# Shaping a minibinder against nicotine blue oxidoreductase

The starting design is a 92-residue minibinder that rests its third helix against two helical stretches of its target, nicotine blue oxidoreductase.

Target sequence: MKNNTGAIILAAGASQRMGTPKQQLVFENKTLLQRVVHTALETGCSPVIVVLGAFATDIRSDLPTTGVTIVINDHWETGMAGSIHTGIQAMLRISHTVNNTFLLLCDQPFISSTLLHEMMTTQTATGKKIIACAYNNTIGTPVLFDSSFFPQLLQLTGQEGAKKILLQHPADVVTIPFAQGALDIDTQDDYKKLMQ

Starting binder: MLTKEEKIKKLKEEMYEKELKIMRIYHKEKEKDKENPDKIVDDIVENAKKNFDKITIQTLAYYYAGRSDNPELKKVYEEHKKLYNAKEEVKK

Co-folded model of the target and the binder:
């Protein structure tokens, strides 16, 4: 019943519109990055890969030493695709037989283990290769990919992310409602609203 | 006598050849029922070499090794693991 499902947490960005590292913003006694790492571990994901880039030295010390593999995308400025490549490389080096992976961001603080388990259950129940979340009249992260899509993730370039694959392969995608996914932290005003 | 750096480079080159061989074995099995399967496989491998960097080729080799029960492919993967371990030992 249970497949080996990894998690790749994409946390390499510079937080340009925030002015400070969003990975280190605190909400309910954890940094945003610690929250999503905790959620992936609680869900039973293995391997759990954290891809850092900008601010890697500062952020690394916030993370647990067990259950998590930290990798650095030295070319994080070139776009999201490079971070996805770095995550998949690390995941497959650790466990080349992994059957599925989540792609997660830390800027959605309401991602929960309940949501991730529902995504895994939906994949099994529907037989669909990609489970994505729906919010704000769009689809996006968290996304669960069957391993059959790893080569396409490796073909992404530049600023491209998971959404390109979702739009190119609609027959392979099922979505789960996740209204709180629209509450993403990108600016100081977003963070102030979260803290209210 | 090879330097440490020359030994590492040579091992990486041998690993790369094993990675390409893994790709060939994987795709030959997938394309075996097609017309001209050897040509299709050659085209796939040449396209991959042209369009992907060496890290991506290695990643695809890990991917294929995890999705194949082919004994020849598994043998080449084990040889690759030995080369990787030898490379890491030289780096010490």
């Amino acid at each position: 019943m249970k497949n080996n499902t990894g998690a790749i947490i994409l946390a390499a960005g510079a937080s340009q519109r925030m002015g400070t590292p969003k990975q280190q913003l605190v909400f309910e006694n954890k940094t945003l990055l610690q929250r999503v790492v905790h959620t992936a571990l609680e869900t039973g994901c293995s391997p759990v890969i954290v891809v850092l880039g900008a601010f890697a030295t500062d952020i690394r010390s916030d993370l647990p030493t067990t259950g998590v593999t930290i990798v650095i995308n030295d070319h994080w400025e070139t776009g999201m695709a490079g971070s996805i490549h770095t995550g998949i490389q690390a995941m497959l080096r650790i466990s080349h037989t992994v059957n599925n992976t989540f792609l997660l961001l830390c800027d959605q603080p309401f991602i929960s283990s309940t949501l991730l388990h529902e995504m895994m259950t939906t994949q099994t129940a529907t037989g669909k290769k990609i489970i994505a979340c729906a919010y704000n009249n769009t689809i996006g992260t968290p996304v669960l990919f069957d391993s059959s899509f790893f080569p396409q993730l490796l073909q992404l370039t530049g600023q491209e992310g998971a959404k390109k694959i979702l739009l190119q392969h609609p027959a392979d995608v099922v979505t789960i409602p996740f209204a709180q996914g629209a509450l993403d932290i990108d600016t100081q005003d977003d963070y102030k609203k979260l803290m209210q | 006598m090879l330097t440490k750096e020359e030994k590492i480079k040579k091992l990486k080159e041998e690993m790369y050849e094993k990675e390409l061989k893994i790709m060939r074995i994987y795709h030959k099995e997938k394309e075996k029922d097609k017309e001209n399967p050897d040509k299709i496989v050659d085209d796939i491998v040449e396209n991959a070499k042209k369009n992907f960097d060496k890290i991506t080729i290695q990643t695809l080799a890990y991917y294929y090794a995890g999705r194949s029960d082919n004994p020849e492919l598994k043998k080449v993967y084990e040889e690759h693991k030995k080369l990787y371990n030898a490379k890491e030992e030289v780096k010490k």

On that helix, Thr59 hydrogen-bonds to target Gln89 and touches target Leu92, Thr56 and Leu60 lean on target Leu154, and Tyr63 nestles among target Leu92, Ser147 and Phe150. In the binder's flanking loops, Phe52 meets target Gln155, while Arg67 hydrogen-bonds to target Ser147 and the backbone of target His96 and Val98.

All structures and effects on binding described here are predicted by computer, and none is measured experimentally. Each candidate is made from, and compared with, the best binder so far, called the parent sequence.

## 1. p.Thr59Ala and p.Tyr77Phe

What happens when two binder side chains lose their hydroxyl groups? The modelled interface deteriorates, and the candidate has no reliable placement. Alanine cannot make Thr59's hydrogen bond to target Gln89, while Tyr77, on helix 4, has no lasting target contact in the parent sequence. Either mutation could be responsible.

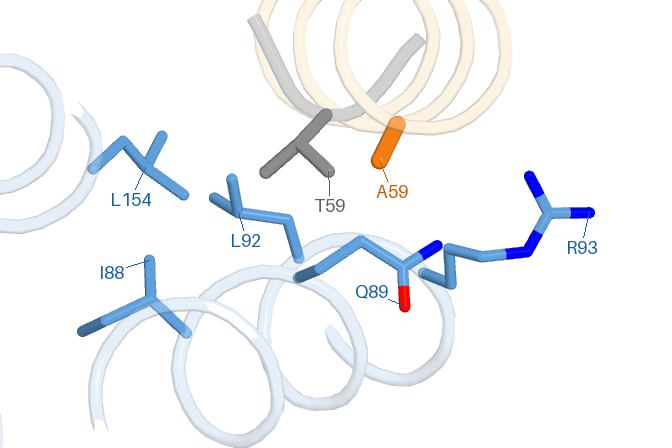
The site of p.Thr59Ala, with the old side chain gray, the new one orange and target residues, including Gln89 and Leu92, blue. Throughout, dashed lines are the polar contacts of just the one model drawn; the text follows the consensus of the predictions, so the two can differ.

## 2. p.Thr59Lys and p.Leu60Thr

How does helix 3 respond to lysine beside threonine? The modelled interface deteriorates sharply, leaving the binder's position uncertain. A long, charged lysine may fit poorly where Thr59 meets target Gln89 and Leu92, and threonine offers target Leu154 less hydrophobic surface than Leu60 does.

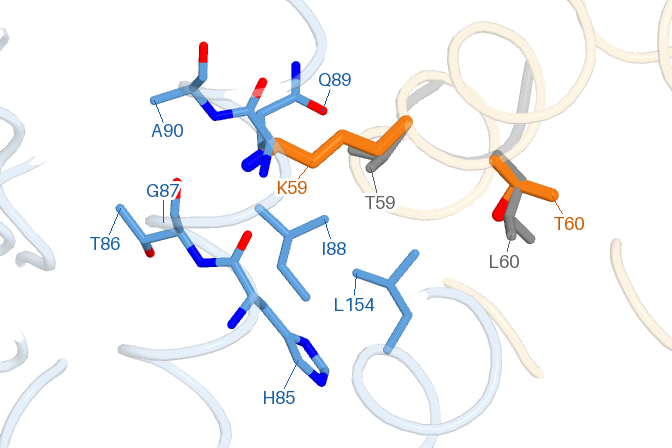
The p.Thr59Lys and p.Leu60Thr candidate laid onto the parent's pose, near target Ile88, Gln89 and Leu154.

## 3. p.Asp53Ser

What follows from removing a negative charge just before helix 3? The modelled interface deteriorates greatly, and no dependable pose emerges. Binder Asp53 sits in a loop without a regular partner on the target, so the contacts do not explain this result.

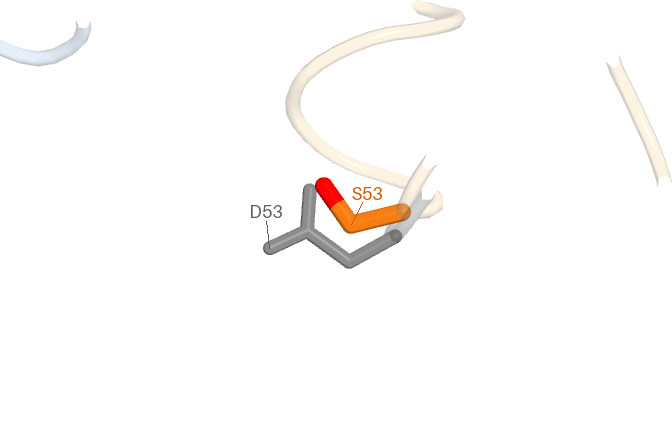
The site of p.Asp53Ser, with no target residue near enough to draw.

## 4. p.Thr59Gln

Does a longer polar side chain suit binder position 59? No, the modelled interface deteriorates severely, with no clear docking position. Glutamine can form hydrogen bonds as threonine does, but its extra length may be hard to accommodate against target Gln89 and Leu92.

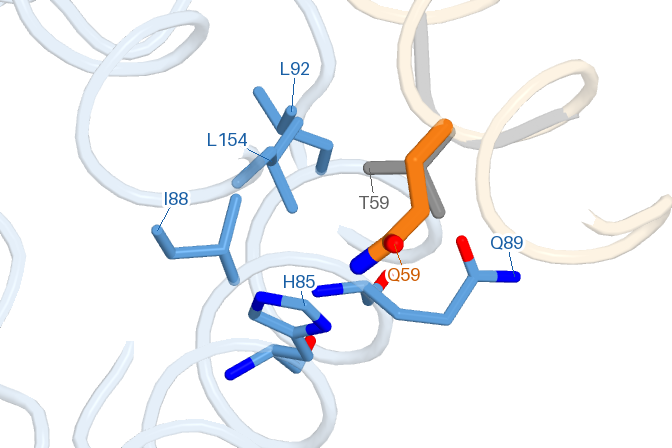
The p.Thr59Gln candidate laid onto the parent's pose, beside target Gln89, Leu92 and Leu154.

## 5. p.Phe52Leu and p.Asp53Ser

What if serine at 53 comes with leucine at 52? The modelled interface improves greatly, and this candidate becomes the parent sequence. Leu52 gives up Phe52's contact with target Gln155, and neither mutated loop residue steadily touches the target, but binder Tyr84 now lies against target Arg93.

Since p.Asp53Ser alone fares badly, leucine makes the difference when serine is present, perhaps by letting the loop settle differently. Its effect without serine is untested.

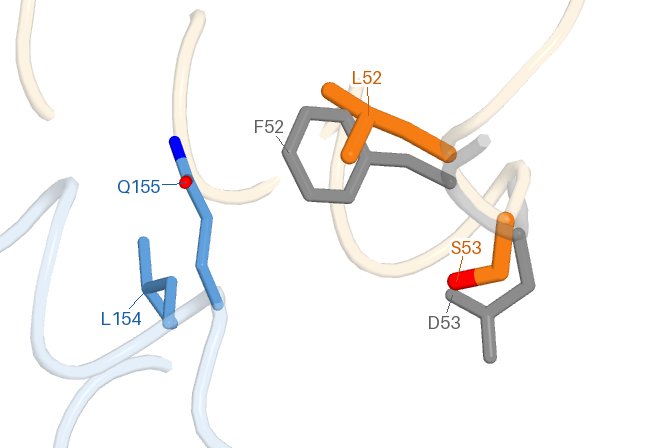
The mutations p.Phe52Leu and p.Asp53Ser, with target Leu154 and Gln155.

## 6. p.Ile55Arg and p.Tyr84Phe

How do arginine on helix 3 and phenylalanine on helix 4 fare? The modelled interface deteriorates steeply, and the binder cannot be placed with confidence. Arginine brings bulk and charge where Ile55 grazes target His85 and Gln89, while phenylalanine removes the hydroxyl from the ring against target Arg93. Their effects cannot be separated.

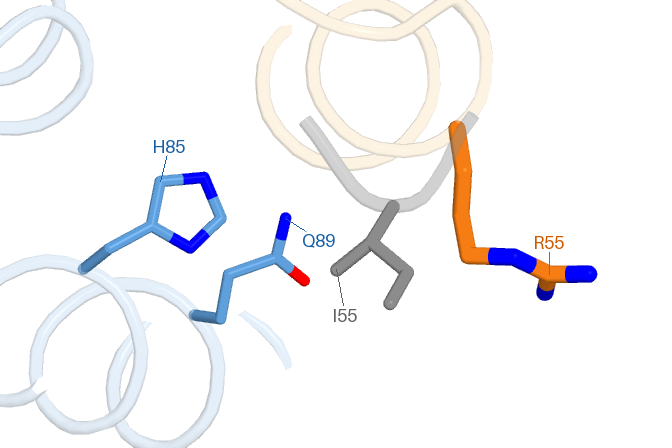
The site of p.Ile55Arg, beside target His85 and Gln89.

## 7. p.Tyr63Phe

What does removing a single hydroxyl from helix 3 do? It brings a large deterioration in the modelled interface, with no trustworthy pose. In the parent sequence, Tyr63 rests against target Ser147, Phe150 and Pro151 and hydrogen-bonds to the backbone of that serine. Phenylalanine keeps the ring, which suggests that the hydrogen bond helps anchor the binder.

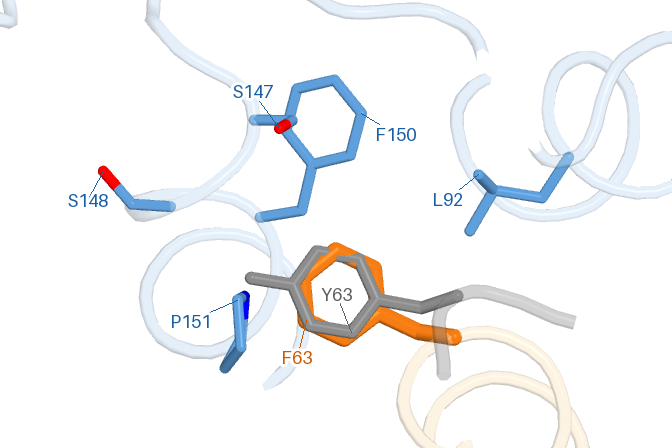
The site of p.Tyr63Phe, among target Leu92, Ser147, Phe150 and Pro151.

## 8. p.Ile44Leu and p.Ala65Ile

What comes of two hydrophobic swaps, on helices 2 and 3? The modelled interface deteriorates. Binder position 44 has no persistent target contact with either side chain, whereas Ile65 presses against target His96, which Ala65 only brushes. The contacts leave the decline unexplained, and added packing evidently does not guarantee a better prediction.

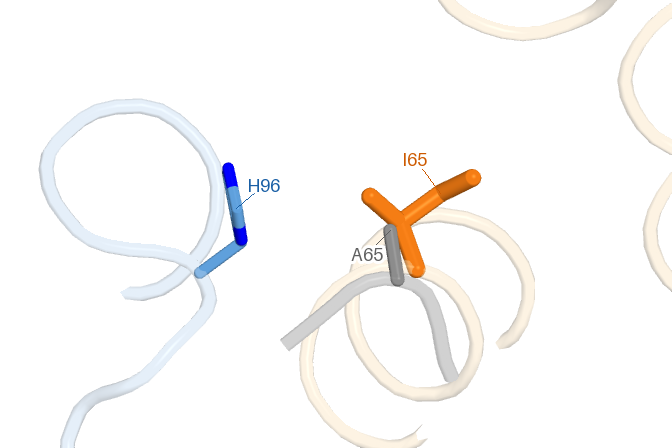
The site of p.Ala65Ile, next to target His96.

## 9. p.Ile55Asp and p.Tyr63Ile

Can helix 3 take aspartate at 55 and isoleucine at 63? Here the modelled interface deteriorates drastically, and the placement is unresolved. Isoleucine lacks both the ring that meets target Phe150 and Pro151 and the hydroxyl that reaches target Ser147. Aspartate's charge near target His85 and Gln89 may add to the cost.

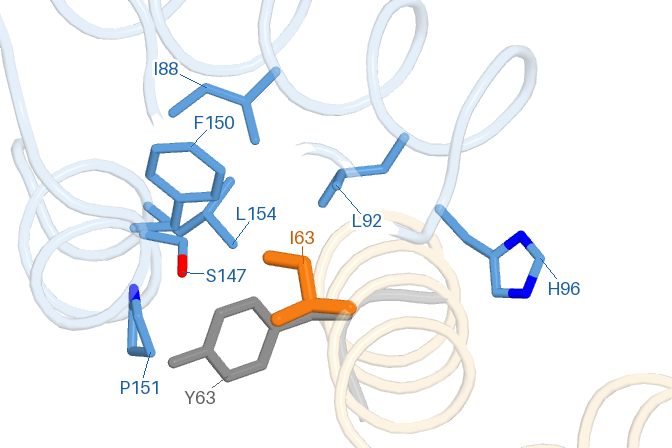
The site of p.Tyr63Ile, with the candidate laid onto the parent's pose near target Ser147, Phe150 and Pro151.

## 10. p.Ile55Met and p.Tyr84Leu

What if binder positions 55 and 84 both receive nonpolar replacements? The modelled interface deteriorates by a wide margin. Met55 skims target Gln89 and loses isoleucine's faint contact with target His85. Leu84 hardly reaches target Arg93, possibly because a flat aromatic ring lies against arginine more readily.

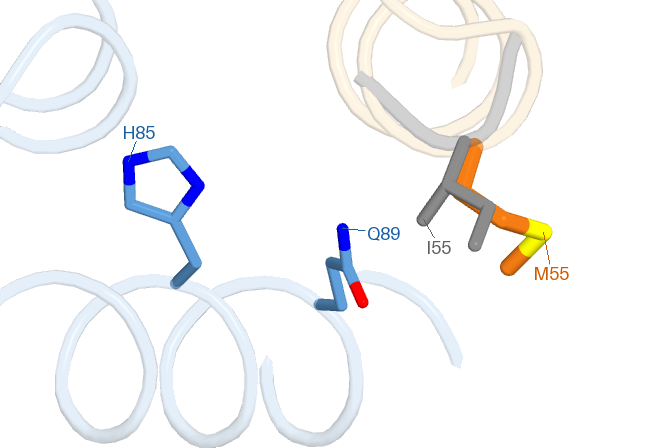
The site of p.Ile55Met, with target His85 and Gln89.

## 11. p.Asp43Glu and p.Lys81Glu

Do glutamates matter at two positions with no stable target contact? They do: the modelled interface improves, and both enter the parent sequence. Glu43, on helix 2, remains unengaged, but Glu81, on helix 4, forms a salt bridge with target Arg93. Elsewhere, binder Gln58 loses its hydrogen bond to target Gln89. Reversing a positive charge near an arginine is the likelier source of the gain, although neither mutation is tested alone.

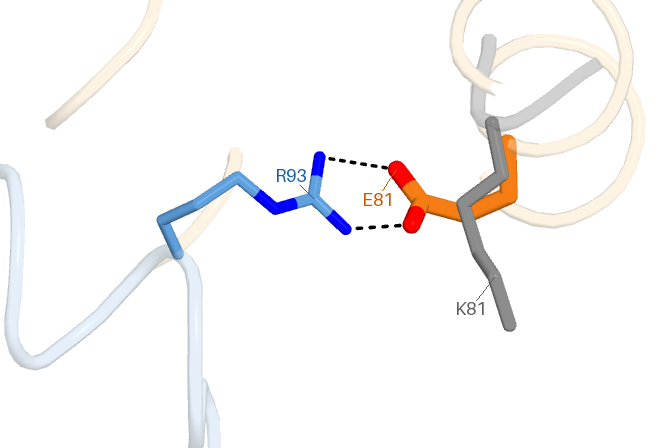
The site of p.Lys81Glu, with target Arg93.

## 12. p.Tyr63Asn and p.Arg67Met

How does the binder sit with asparagine at 63 and methionine at 67? The modelled interface deteriorates heavily, and the pose shifts. Asn63 leaves tyrosine's site for target Leu92 and the backbone of target Val98. Met67 touches target Thr97, Val98, Asn99 and Ser147, but its side chain cannot donate arginine's hydrogen bonds. Binder Thr59 loses its packing, and new contacts from binder Tyr26, His27 and Lys30 do not appear to compensate.

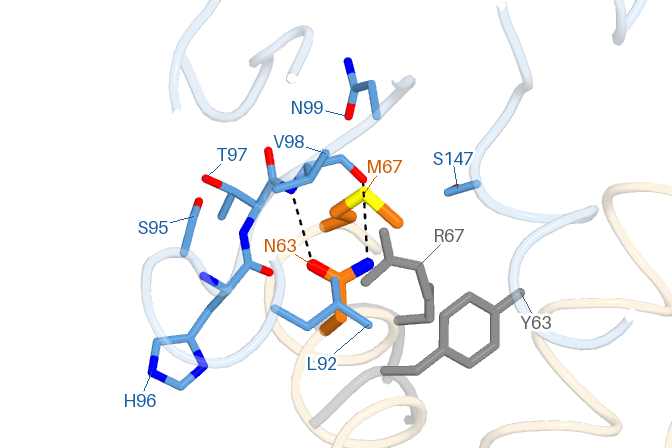
The mutations p.Tyr63Asn and p.Arg67Met, near target Leu92, Thr97, Val98 and Ser147.

## 13. p.Thr59Ala

What does alanine at 59 do by itself in this parent sequence? The modelled interface improves, and the mutation is carried forward. Ala59 keeps threonine's contacts with target Gln89 and Leu154 but drops target Ile88. Binder Thr56 gains packing against target Leu154, while target Gln89 gains a hydrogen bond from binder Gln58 and packing from binder Tyr62.

A smaller side chain may let helix 3 settle more snugly. The decline in candidate 1 could then reflect p.Tyr77Phe or the different parent sequence.

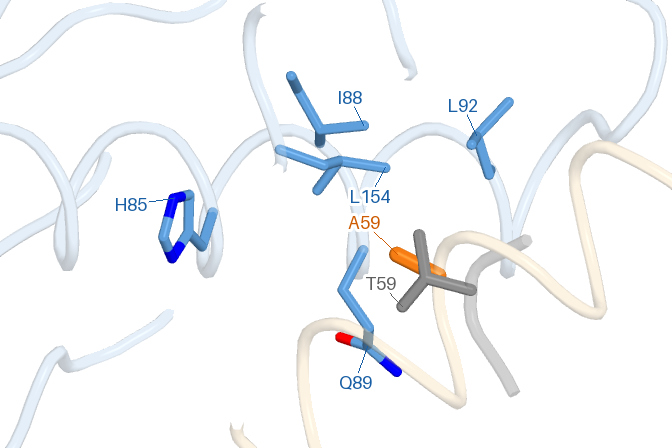
The site of p.Thr59Ala, facing target Ile88, Gln89 and Leu154.

## 14. p.Tyr63Phe and p.Gly66His

What happens when histidine at the end of helix 3 accompanies phenylalanine at 63? The modelled interface deteriorates sharply. His66 touches and hydrogen-bonds to target His96, which glycine only grazes, but binder Tyr62, Arg67 and Tyr77 each lose an interaction with that residue, suggesting competition. Phe63 also loses the contact with target Leu92 and the bond to target Ser147.

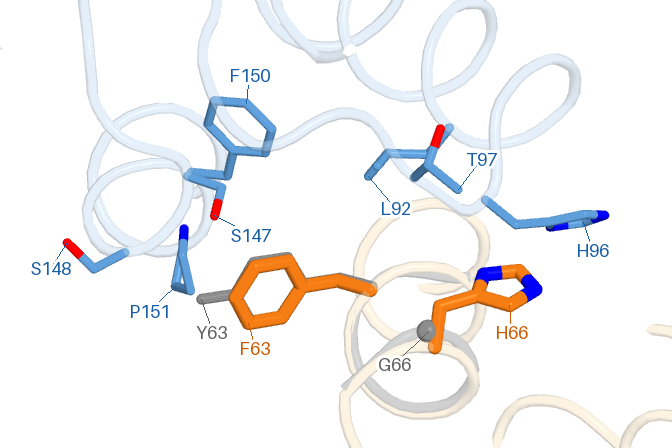
The mutations p.Tyr63Phe and p.Gly66His, with target His96, Ser147 and Phe150.

## 15. p.Tyr63Thr and p.Gly66Ala

Do threonine and alanine suit those same positions? The modelled interface deteriorates greatly, and the binder docks differently. Thr63 lies against target His96 instead of tyrosine's partners around target Phe150, and Ala66 just brushes the same histidine. Losing the aromatic anchor plausibly allows the move, though alanine may contribute.

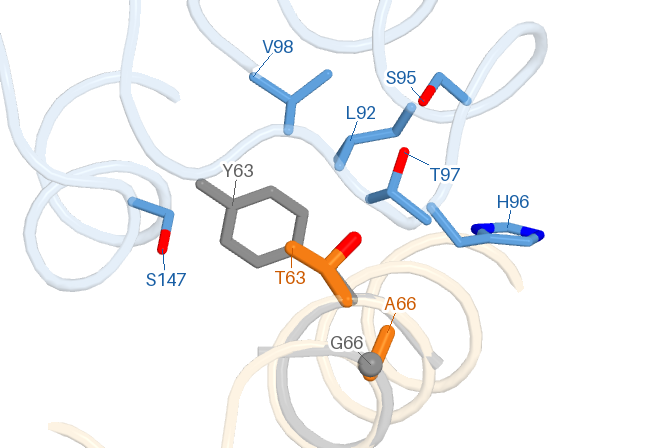
The mutations p.Tyr63Thr and p.Gly66Ala, with the old binder laid onto the new pose near target Leu92, His96 and Thr97.

## 16. p.Ala59Asn and p.Gly66Gln

What if two tiny residues on helix 3 gain amide side chains? A severe deterioration of the modelled interface follows, with a changed pose. Asn59 meets target Leu92 in place of target Gln89 and Leu154, and Gln66 loses glycine's light touch on target His96 and Thr97. Crowding at either position could explain this.

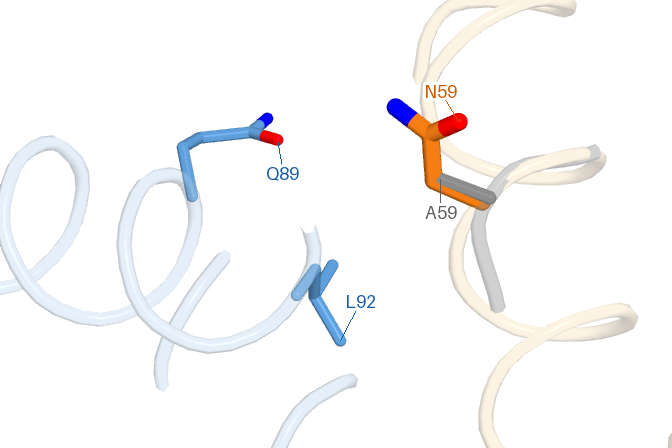
The site of p.Ala59Asn, with the old binder laid onto the new pose beside target Gln89 and Leu92.

## 17. p.Ile55Asn and p.Tyr63Phe

How does asparagine at 55 combine with phenylalanine at 63? The modelled interface deteriorates. Asn55 only skims target His85 and Gln89, where isoleucine sits closely, and Phe63 again lacks the bond to target Ser147 and the contact with target Leu92. Binder Leu52 reaches target Gln155, but binder Thr56 and Tyr62 lose some packing, which suggests a less snug helix.

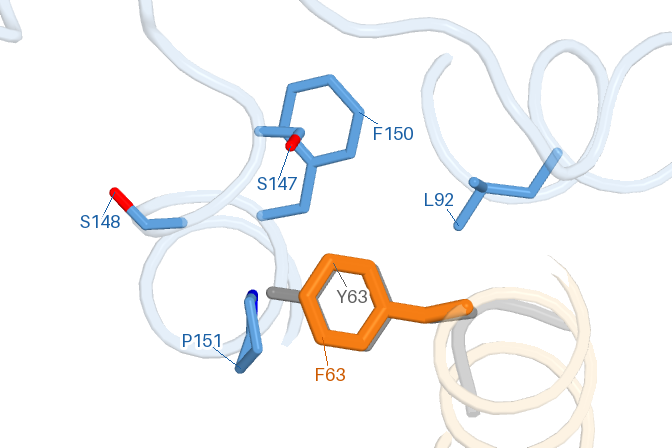
The site of p.Tyr63Phe, beside target Leu92, Ser147, Phe150 and Pro151.

## 18. p.Tyr63Asp and p.Arg67Phe

What results from an acid at 63 and an aromatic ring at 67? The modelled interface deteriorates drastically, and no convincing pose remains. Aspartate is probably costly to bury beside target Leu92 and Phe150, and phenylalanine cannot reproduce arginine's hydrogen bonds to target His96, Val98 and Ser147.

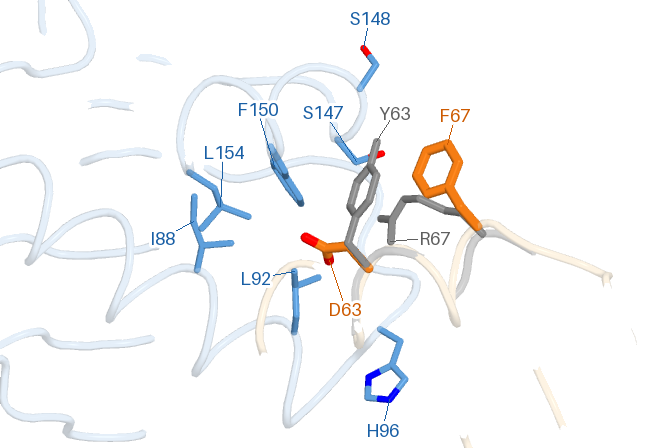
The p.Tyr63Asp and p.Arg67Phe candidate laid onto the parent's pose, near target Leu92, His96, Ser147 and Phe150.

## The final design

Candidate 13 is the best overall, with a confidently modelled interface that improves greatly on the start. It carries p.Asp43Glu, p.Phe52Leu, p.Asp53Ser, p.Thr59Ala and p.Lys81Glu.

Final binder: MLTKEEKIKKLKEEMYEKELKIMRIYHKEKEKDKENPDKIVDEIVENAKKNLSKITIQALAYYYAGRSDNPELKKVYEEHEKLYNAKEEVKK

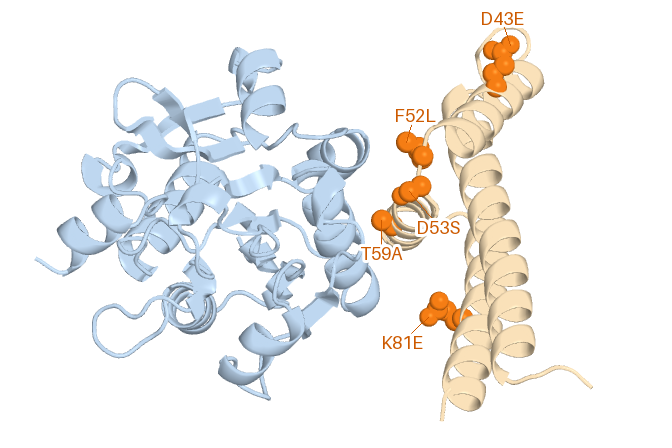
The whole final complex, with the target pale blue, the binder pale orange and side chains that differ from the start as orange spheres.

## What this target wants from a binder

The predictions favor a closely seated helix 3 with tyrosine at 63, its ring among target Leu92, Phe150 and Pro151 and its hydroxyl available to the backbone of target Ser147. Every candidate that replaces it fares worse, even with phenylalanine. They also favor keeping binder Arg67 for hydrogen bonds to the target's loop backbone, although it is only ever replaced alongside Tyr63.

At binder position 59, alanine is preferred in the final background, and candidates with lysine, glutamine or asparagine fare far worse. Around it, Ile55, Thr56, Gln58, Leu60 and Tyr62 supply packing and hydrogen bonds across target His85, Gln89, Arg93 and Leu154. On helix 4, the favored design offers target Arg93 an acidic Glu81 and an aromatic Tyr84, while Tyr77 hydrogen-bonds to target His96. The binder's Leu52 and Ser53 are favored as a pair despite making no lasting target contact.

On evidence from paired mutations only, the predictions also argue against replacing binder Ile55 or adding bulk at binder positions 65 and 66, where a new contact with target His96 may cost more than it brings.